# Nanobody mutations against archaeal Alba

Target, the archaeal DNA/RNA-binding protein Alba: MSAQPSSIYIGKKPLLNYVLAAMINFNSGVDTVILKARGNMIGKAVDVARMVIERMLNTVKIEDIKIDSEFIEQEGGGKRRVSTIEITLKHELA

Starting nanobody (VHH): QVQLVETGGGLVQPGGSLRLSCTASGFSSYYPLGTWYRQAPGKQRELVAVILALFGYTNYTDSVRGRFTISRDNTKNMVYLQMNSLKPEDTAVYYCNVFRTGSWGQGTQVTVSS

Predicted structure:
């Protein structure tokens, strides 16, 4: 169970809620946080990553960005394909 | 070396109030996150309250929401926890942390009993 990265799924809560979640994870000693988002939340995930790095903790770097797609269910039934992103943030240890 | 000093604990009756203070010394860097944790005997340390330094954005564990208030004095580099309407289940050693200091202070004991 050790050394697993923490994932944060970006949704409709205020931007700072996700920034706080990332900072709590880094504060607990986790070195890797993955921001996950899809569709119209992808830009928000990028904003969270940039705010963490630029305003909160400049020892955090973007280690990887994975872009993919998945199917989600639409309102009223049916499925559609949406873009996804996983932004891996790494806290560099001394 | 960063040293954390928690003060303000004590013995109070249910419904009472206490104000905890956290001083970090030996470290002049910016503190992006202020936190308070607590640990009751035989239990794991749990996060109680957090504050983002630059924005004043706060959050709390559900059991203390509405009763505890975390705050920060940027001019004195201090973090506070105002605890109101204290209950016996709030009895614990309270620890502050300001970011990944590598160690914990001694904490401050809060005891709520009649």
């Amino acid at each position: 169970m050790s050394a697993q990265p923490s994932s944060i799924y970006i949704g409709k809560k205020p931007l700072l809620n996700y920034v706080l979640a990332a900072m709590i994870n880094f504060n607990s000693g986790v070195d890797t946080v993955i921001l996950k988002a899809r569709g119209n939340m992808i830009g928000k995930a990028v904003d969270v990553a940039r705010m963490v790095i630029e305003r909160m903790l400049n020892t955090v770097k973007i280690e990887d960005i994975k872009i993919d797609s998945e199917f989600i269910e639409q309102e009223g039934g049916g499925k559609r394909r949406v873009s996804t992103i996983e932004i891996t943030l790494k806290h560099e240890l001394a | 070396q960063v040293q954390l000093v928690e003060t303000g604990g004590g013995l109070v009756q249910p419904g009472g109030s206490l104000r905890l203070s956290c001083t970090a010394s030996g470290f002049s860097s910016y503190y992006p996150l202020g936190t308070w944790y607590r640990q009751a005997p035989g239990k794991q340390r749990e996060l109680v309250a957090v504050i983002l330094a630059l924005f004043g954005y706060t959050n709390y564990t559900d059991s203390v929401r509405g009763r505890f208030t975390i705050s920060r004095d940027n001019t004195k580099n201090m973090v506070y926890l105002q605890m109101n309407s204290l209950k016996p289940e709030d009895t614990a050693v309270y620890y502050c942390n300001v970011f990944r200091t590598g160690s914990w202070g001694q904490g401050t004991q809060v005891t709520v009993s009649s």

The site on Alba is a largely hydrophobic helical surface that includes L16, L20, M23, I24, F26 and M56, along with the polar N17 and N27. Beside it lie the loop residues G29, V30, D31 and L57 and the strand residue H91. Numbering runs sequentially along each chain and follows no antibody scheme.

Every structure and binding outcome here comes from computation, not experiment. Mutations are always in the nanobody, and each mutant is compared with the parent sequence, meaning the best design up to that point.

## 1. R100K

R100, in CDR3, forms a salt bridge with Alba's D31, hydrogen-bonds to the backbone of F26 and V30, and lies against F26, N27, G29 and H91. Its own backbone hydrogen-bonds to N27.

R100K is predicted to be neutral for binding, and the parent stays. Lysine keeps only the backbone bond to N27, while the nanobody's F99 gains contact with Alba's H91. The arginine side chain may contribute less than its many contacts suggest.

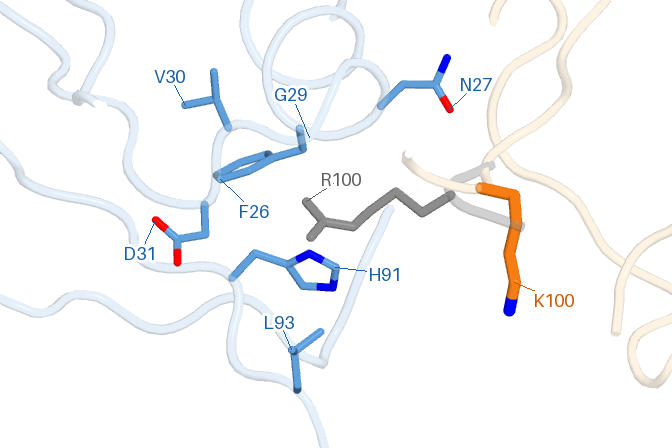
R100K, with the old side chain in gray, the new one in orange, and Alba residues including F26, N27, D31 and H91 in blue. In every panel, a dashed line is a polar contact in that particular model; the discussion ignores those that don't recur across predictions.

## 2. F99Q

The ring of F99, in CDR3, rests against Alba's M23, F26, N27 and L57.

The F99Q mutant is expected to bind less avidly than the parent and is dropped. It has no reliable modelled pose, but a flexible, polar amide is plausibly a poor substitute for phenylalanine on this mostly nonpolar patch.

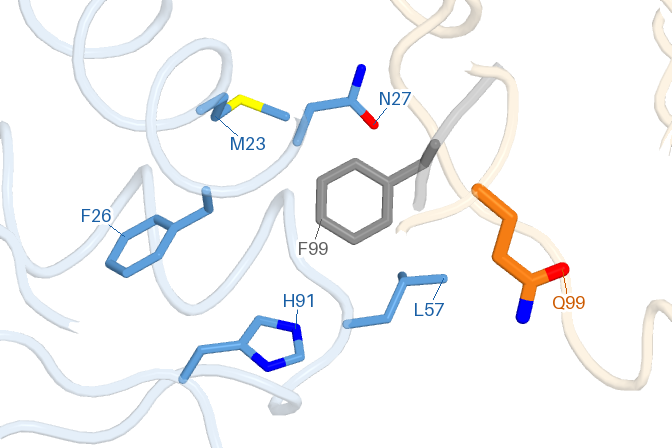
F99Q beside Alba's M23, F26, N27, L57 and H91.

## 3. L52P/R100S

L52, in CDR2, contacts Alba's L20, M23 and M56, while R100 reaches the loop around D31.

In the model, L52P/R100S seems to diminish affinity sharply, so the parent stays. The complex cannot be placed with confidence. Proline could distort CDR2 and give up hydrophobic contact, and serine is too short to reach as arginine does, but their effects cannot be separated.

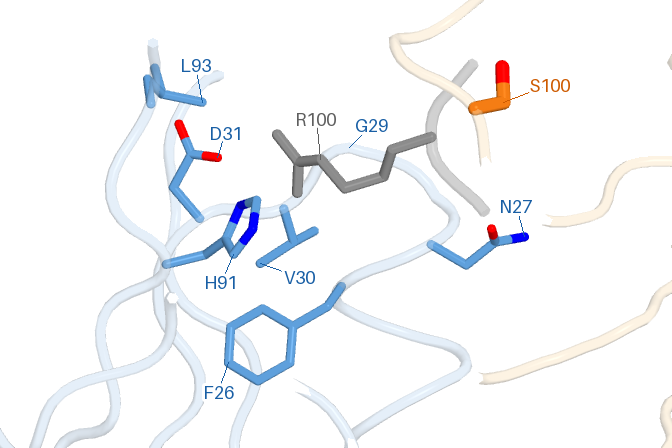
R100S, with the mutant laid onto the parent's pose, near Alba's F26, N27, D31 and H91.

## 4. P32R/L52R

P32, in CDR1, touches Alba's M23, and L52 sits against L20, M23 and M56.

The predicted verdict on P32R/L52R is a severely impaired binder, and it is discarded. No dependable pose emerges. Burying long, charged side chains against leucine and methionine is probably costly, though either mutation could account for most of the loss.

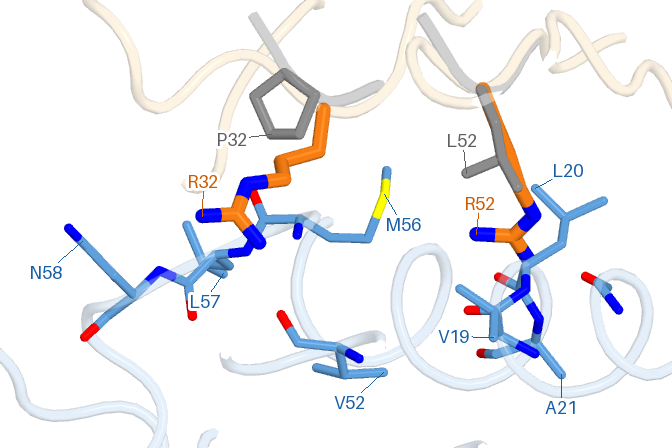
P32R/L52R, with the mutant laid onto the parent's pose, near Alba's L16, L20, M56 and L57.

## 5. L33W

L33, in CDR1, meets Alba's M23 and N27.

With L33W, the nanobody's predicted hold on Alba loosens, and leucine is kept. The pose is uncertain. Since tryptophan is also hydrophobic, the likelier problem is that its bulk does not fit against the helix.

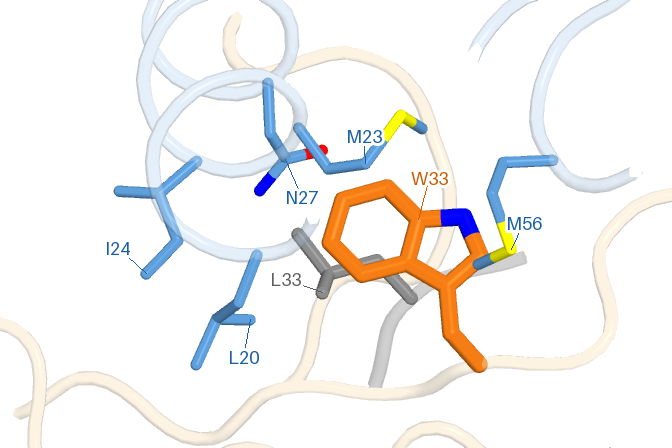
L33W beside Alba's L20, M23, I24, N27 and M56.

## 6. Y30H/T101N

Y30, in CDR1, only grazes Alba's R55 and M56. T101, in CDR3, makes no lasting contact with the target.

For Y30H/T101N, the computed strength of binding grows, and this mutant becomes the parent sequence. Neither new residue engages Alba consistently, so direct contacts do not explain the gain. An effect on loop shape is possible, and neither mutation can be credited alone.

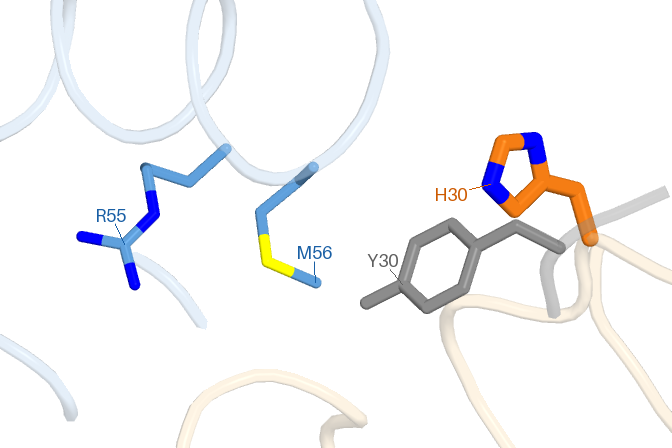
Y30H beside Alba's R55 and M56.

## 7. R100H

In the new parent, R100 keeps its salt bridge to Alba's D31, its bonds to the backbone of F26 and V30, and its own backbone bond to N27. It also touches G29 and hydrogen-bonds to H91.

R100H is predicted to be highly detrimental to binding and is not kept. Histidine merely brushes N27. Elsewhere, the nanobody's L54 loses Alba's M51 and M56, while P32 and F55 gain M56 and L47 gains I24. Lysine gave up the side-chain contacts without penalty, so the damage more likely reflects the lost backbone bond and the shifted interface.

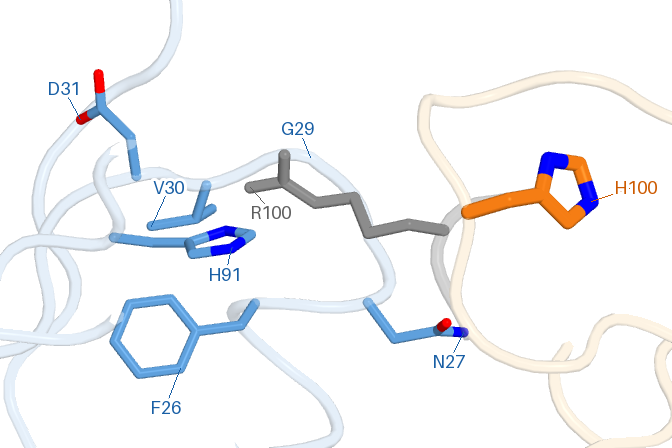
R100H beside Alba's F26, N27, G29, V30, D31 and H91.

## 8. A53T

A53 lies in CDR2 and has no persistent contact with Alba.

The A53T mutant is predicted to bind more avidly than the parent, and it takes over as the parent sequence. Threonine does not engage the target either. However, the nanobody's F55 gains contact with Alba's M51, R55 and M56, while L54 gives up M51. The branched side chain may favor a loop shape that seats the F55 ring better.

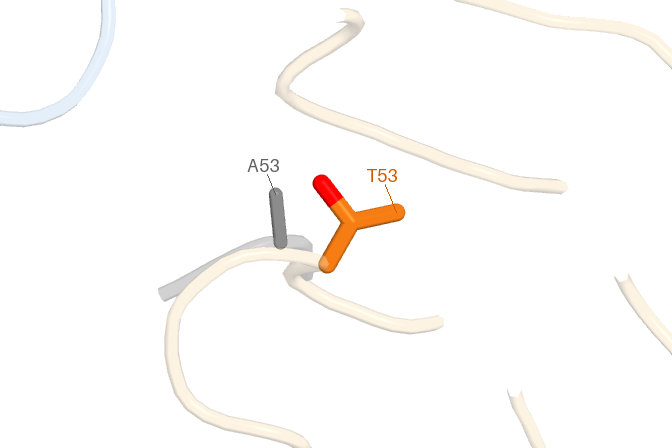
A53T, with no Alba residue close enough to be drawn.

## 9. F99W

F99 now touches Alba's M23, F26, N27, L57 and H91.

F99W seems to diminish affinity in the model, so phenylalanine stays. Tryptophan keeps these contacts except for H91. The nanobody also loses hydrogen bonds from framework Y37 to Alba's N27 and from R100 to the G29 backbone. Being aromatic is apparently not enough, and the larger ring may push its neighbors out of place.

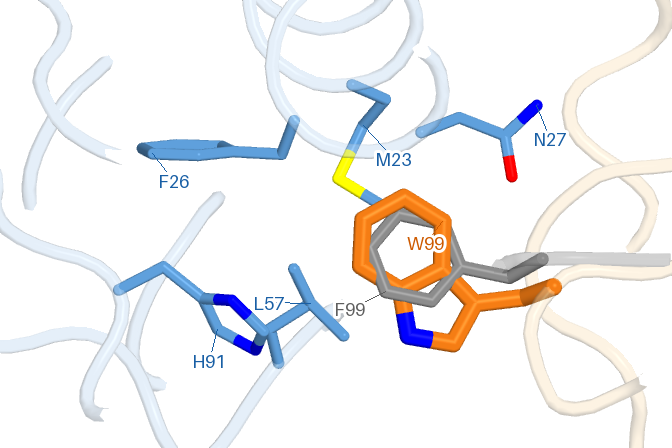
F99W beside Alba's M23, F26, N27, L57 and H91.

## 10. F99G

This mutation removes the ring that spans Alba's M23, F26, N27, L57 and H91.

The predicted verdict on F99G is an impaired binder, and the parent stands. Glycine makes only a glancing contact with N27. The nanobody's Y37 loses its bond to N27, although L52 picks up Alba's L16. Leaving the hydrophobic patch uncovered probably explains the loss, perhaps along with a more flexible CDR3.

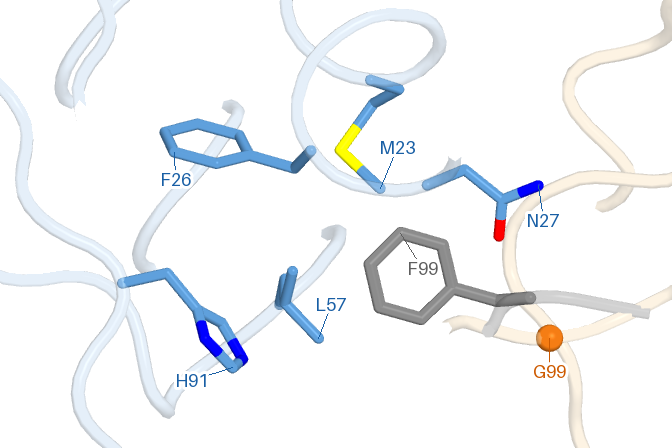
F99G beside Alba's M23, F26, N27, L57 and H91.

## 11. S28L

S28, in CDR1, makes no regular contact with Alba.

With S28L, the predicted hold on the target tightens, and the mutation joins the parent sequence. Leucine also stays clear of Alba. The nanobody's L52 loses contact with Alba's V19, and R100 loses its bond to the G29 backbone. These changes do not account for the improvement, which may arise within CDR1 itself.

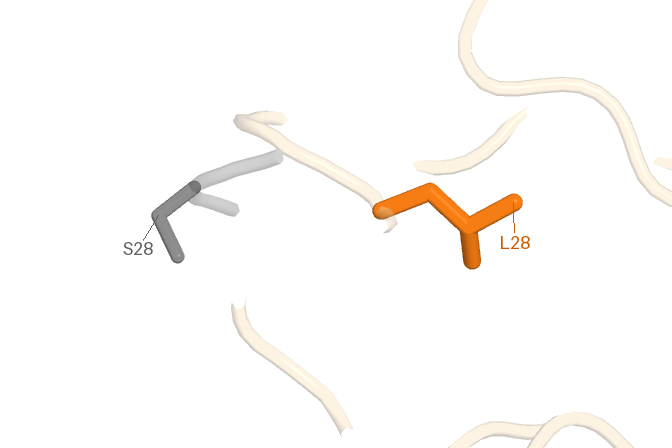
S28L, with the old binder laid onto the new pose and no Alba residue close enough to be drawn.

## 12. P32M/F99S

P32 now lies against Alba's M23, M56 and L57. F99 shares M23 and L57 and also covers F26, N27 and H91.

For P32M/F99S, the computed strength of binding shrinks drastically, and both mutations are dropped. Methionine keeps only M56, and serine scarcely reaches N27. The nanobody's Y37 loses its bond to Alba's N27 and L54 loses M56, while L52 regains V19. Withdrawing from M23 and L57 at both positions probably weakens the hydrophobic center of the interface, though each mutation's share is unknown.

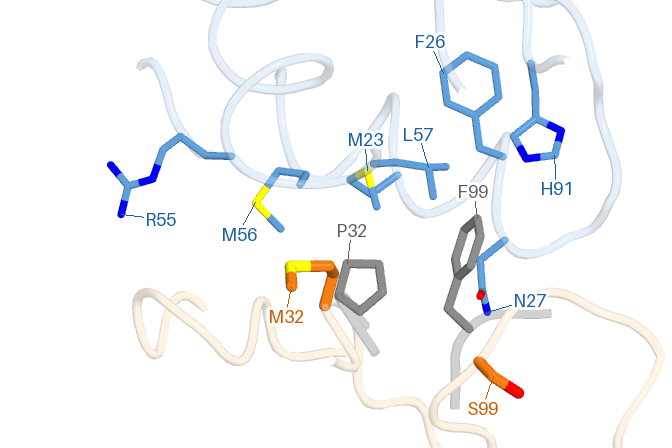
P32M/F99S beside Alba residues including M23, F26, N27, M56 and L57.

## 13. Y57R/F99G

The nanobody's Y57, in CDR2, covers Alba's L16, N17 and L20, while F99 occupies the patch around M23 and F26.

Y57R/F99G is predicted to be strongly detrimental to binding, so the parent stays. Arginine still touches L16 and L20 and adds a hydrogen bond to N17, but glycine hardly meets N27. The nanobody's L52 loses Alba's M56, and L54 loses R55. F99G alone was predicted to do less harm, which hints that arginine adds a cost despite its new bond, although that comparison used an earlier parent.

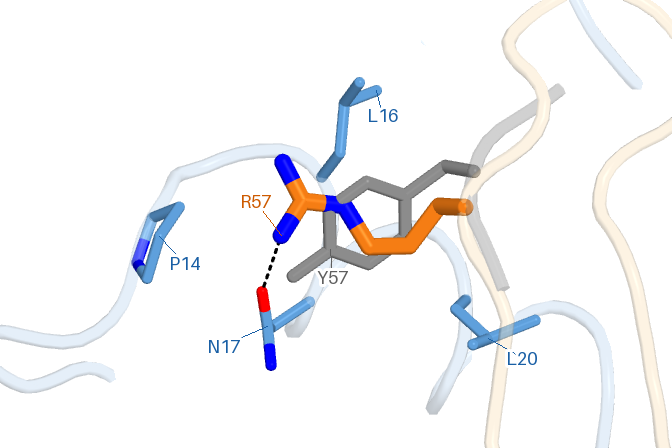
Y57R beside Alba's P14, L16, N17 and L20.

## 14. R100L

R100 pairs with Alba's D31, hydrogen-bonds to H91 and the backbone of F26 and V30, and lies along N27, G29 and H91. Its backbone still bonds to N27.

The R100L mutant is expected to bind about as well as the parent, which is retained. Leucine keeps only the contact with N27 and the backbone bond to it. Lysine and leucine both preserve that bond and histidine does not, suggesting that it matters more than charge at this position.

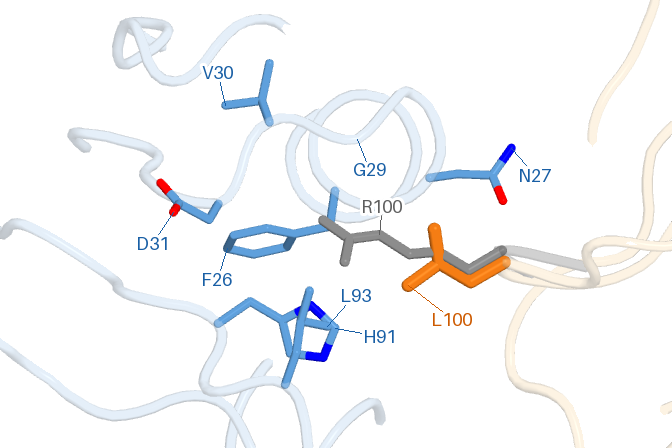
R100L beside Alba residues including F26, N27, D31 and H91.

## 15. F55H

The nanobody's F55, in CDR2, nestles against Alba's L16, M51, R55 and M56.

F55H seems to lower the computed affinity and is not adopted. Histidine keeps L16 and M56 but loses M51 and R55, and the nanobody's neighboring L54 comes away from Alba's R55 and M56. A smaller, more polar ring probably covers this surface less well.

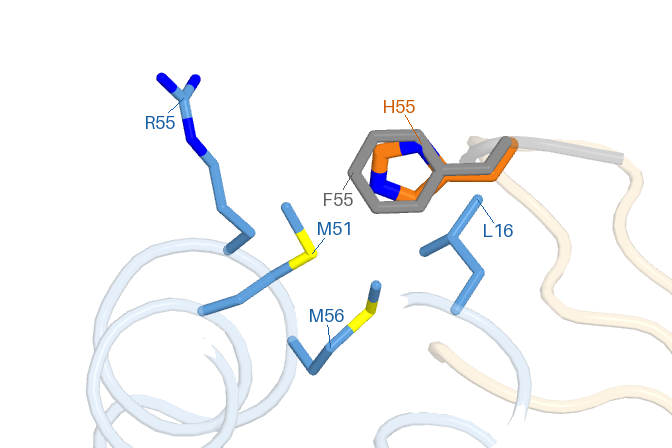
F55H beside Alba's L16, M51, R55 and M56.

## 16. F55I/R100S

F55 contacts Alba's L16, M51, R55 and M56, while R100 engages N27, H91 and the loop around D31.

The predicted verdict on F55I/R100S is a greatly impaired binder, and the parent stays. Isoleucine, like histidine, keeps only L16 and M56. Serine just skims N27, without the backbone bond. The nanobody gains hydrogen bonds from Y57 to Alba's N17 and from N97 to N27, and L33 reaches I24, but Y37 loses N27 and L54 loses M56. Both mutations plausibly contribute, though neither is tested alone.

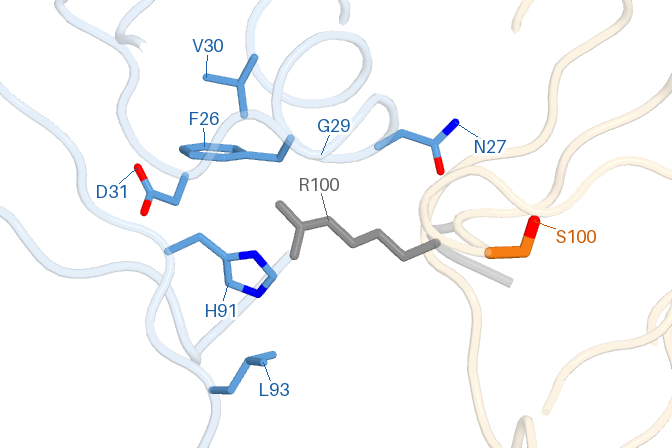
R100S beside Alba residues including F26, N27, D31 and H91.

## The best design

The best design carries S28L/Y30H/A53T/T101N. It is predicted to bind far better than the starting nanobody, and its interface is modelled with confidence.

Final sequence: QVQLVETGGGLVQPGGSLRLSCTASGFLSHYPLGTWYRQAPGKQRELVAVILTLFGYTNYTDSVRGRFTISRDNTKNMVYLQMNSLKPEDTAVYYCNVFRNGSWGQGTQVTVSS

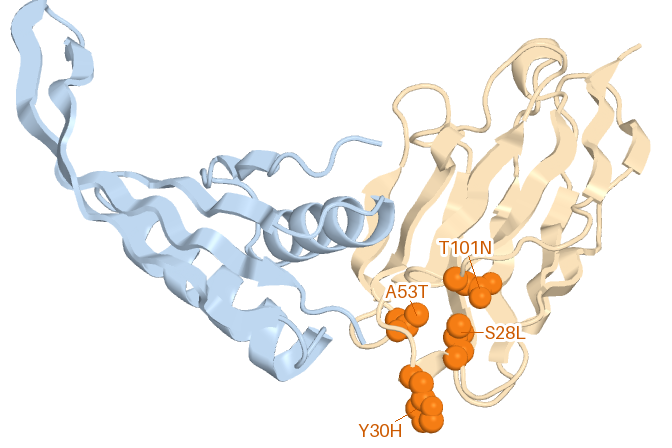
The final complex, with Alba in pale blue, the nanobody in pale orange and side chains that differ from the start as orange spheres.

## What Alba wants from a binder

The predictions favor a closely fitted hydrophobic surface. The nanobody's P32, L33, V50, L52, L54 and Y57 lie across Alba's L16, L20, M23, I24, M56 and L57. Phenylalanine is preferred at position 99, over Alba's M23 and F26, where larger, smaller and polar replacements all fare worse. It is also preferred at position 55, where it reaches Alba's M51 and R55.

Alba's N27 appears to be the main polar anchor, bonding to the nanobody's Y37 and the backbone of residue 100. Arginine, lysine and leucine all preserve that backbone bond, and the salt bridge to D31 looks optional.

The predictions disfavor histidine at 55 or 100 and tryptophan at 33. With less certainty, because they appear only in double mutants, they also disfavor arginine at 32, 52 or 57, methionine at 32, proline at 52, isoleucine at 55 and serine at 100. Every predicted gain comes from loop residues that have little or no contact with Alba, so the favored approach is to keep the contact residues and vary the positions around them.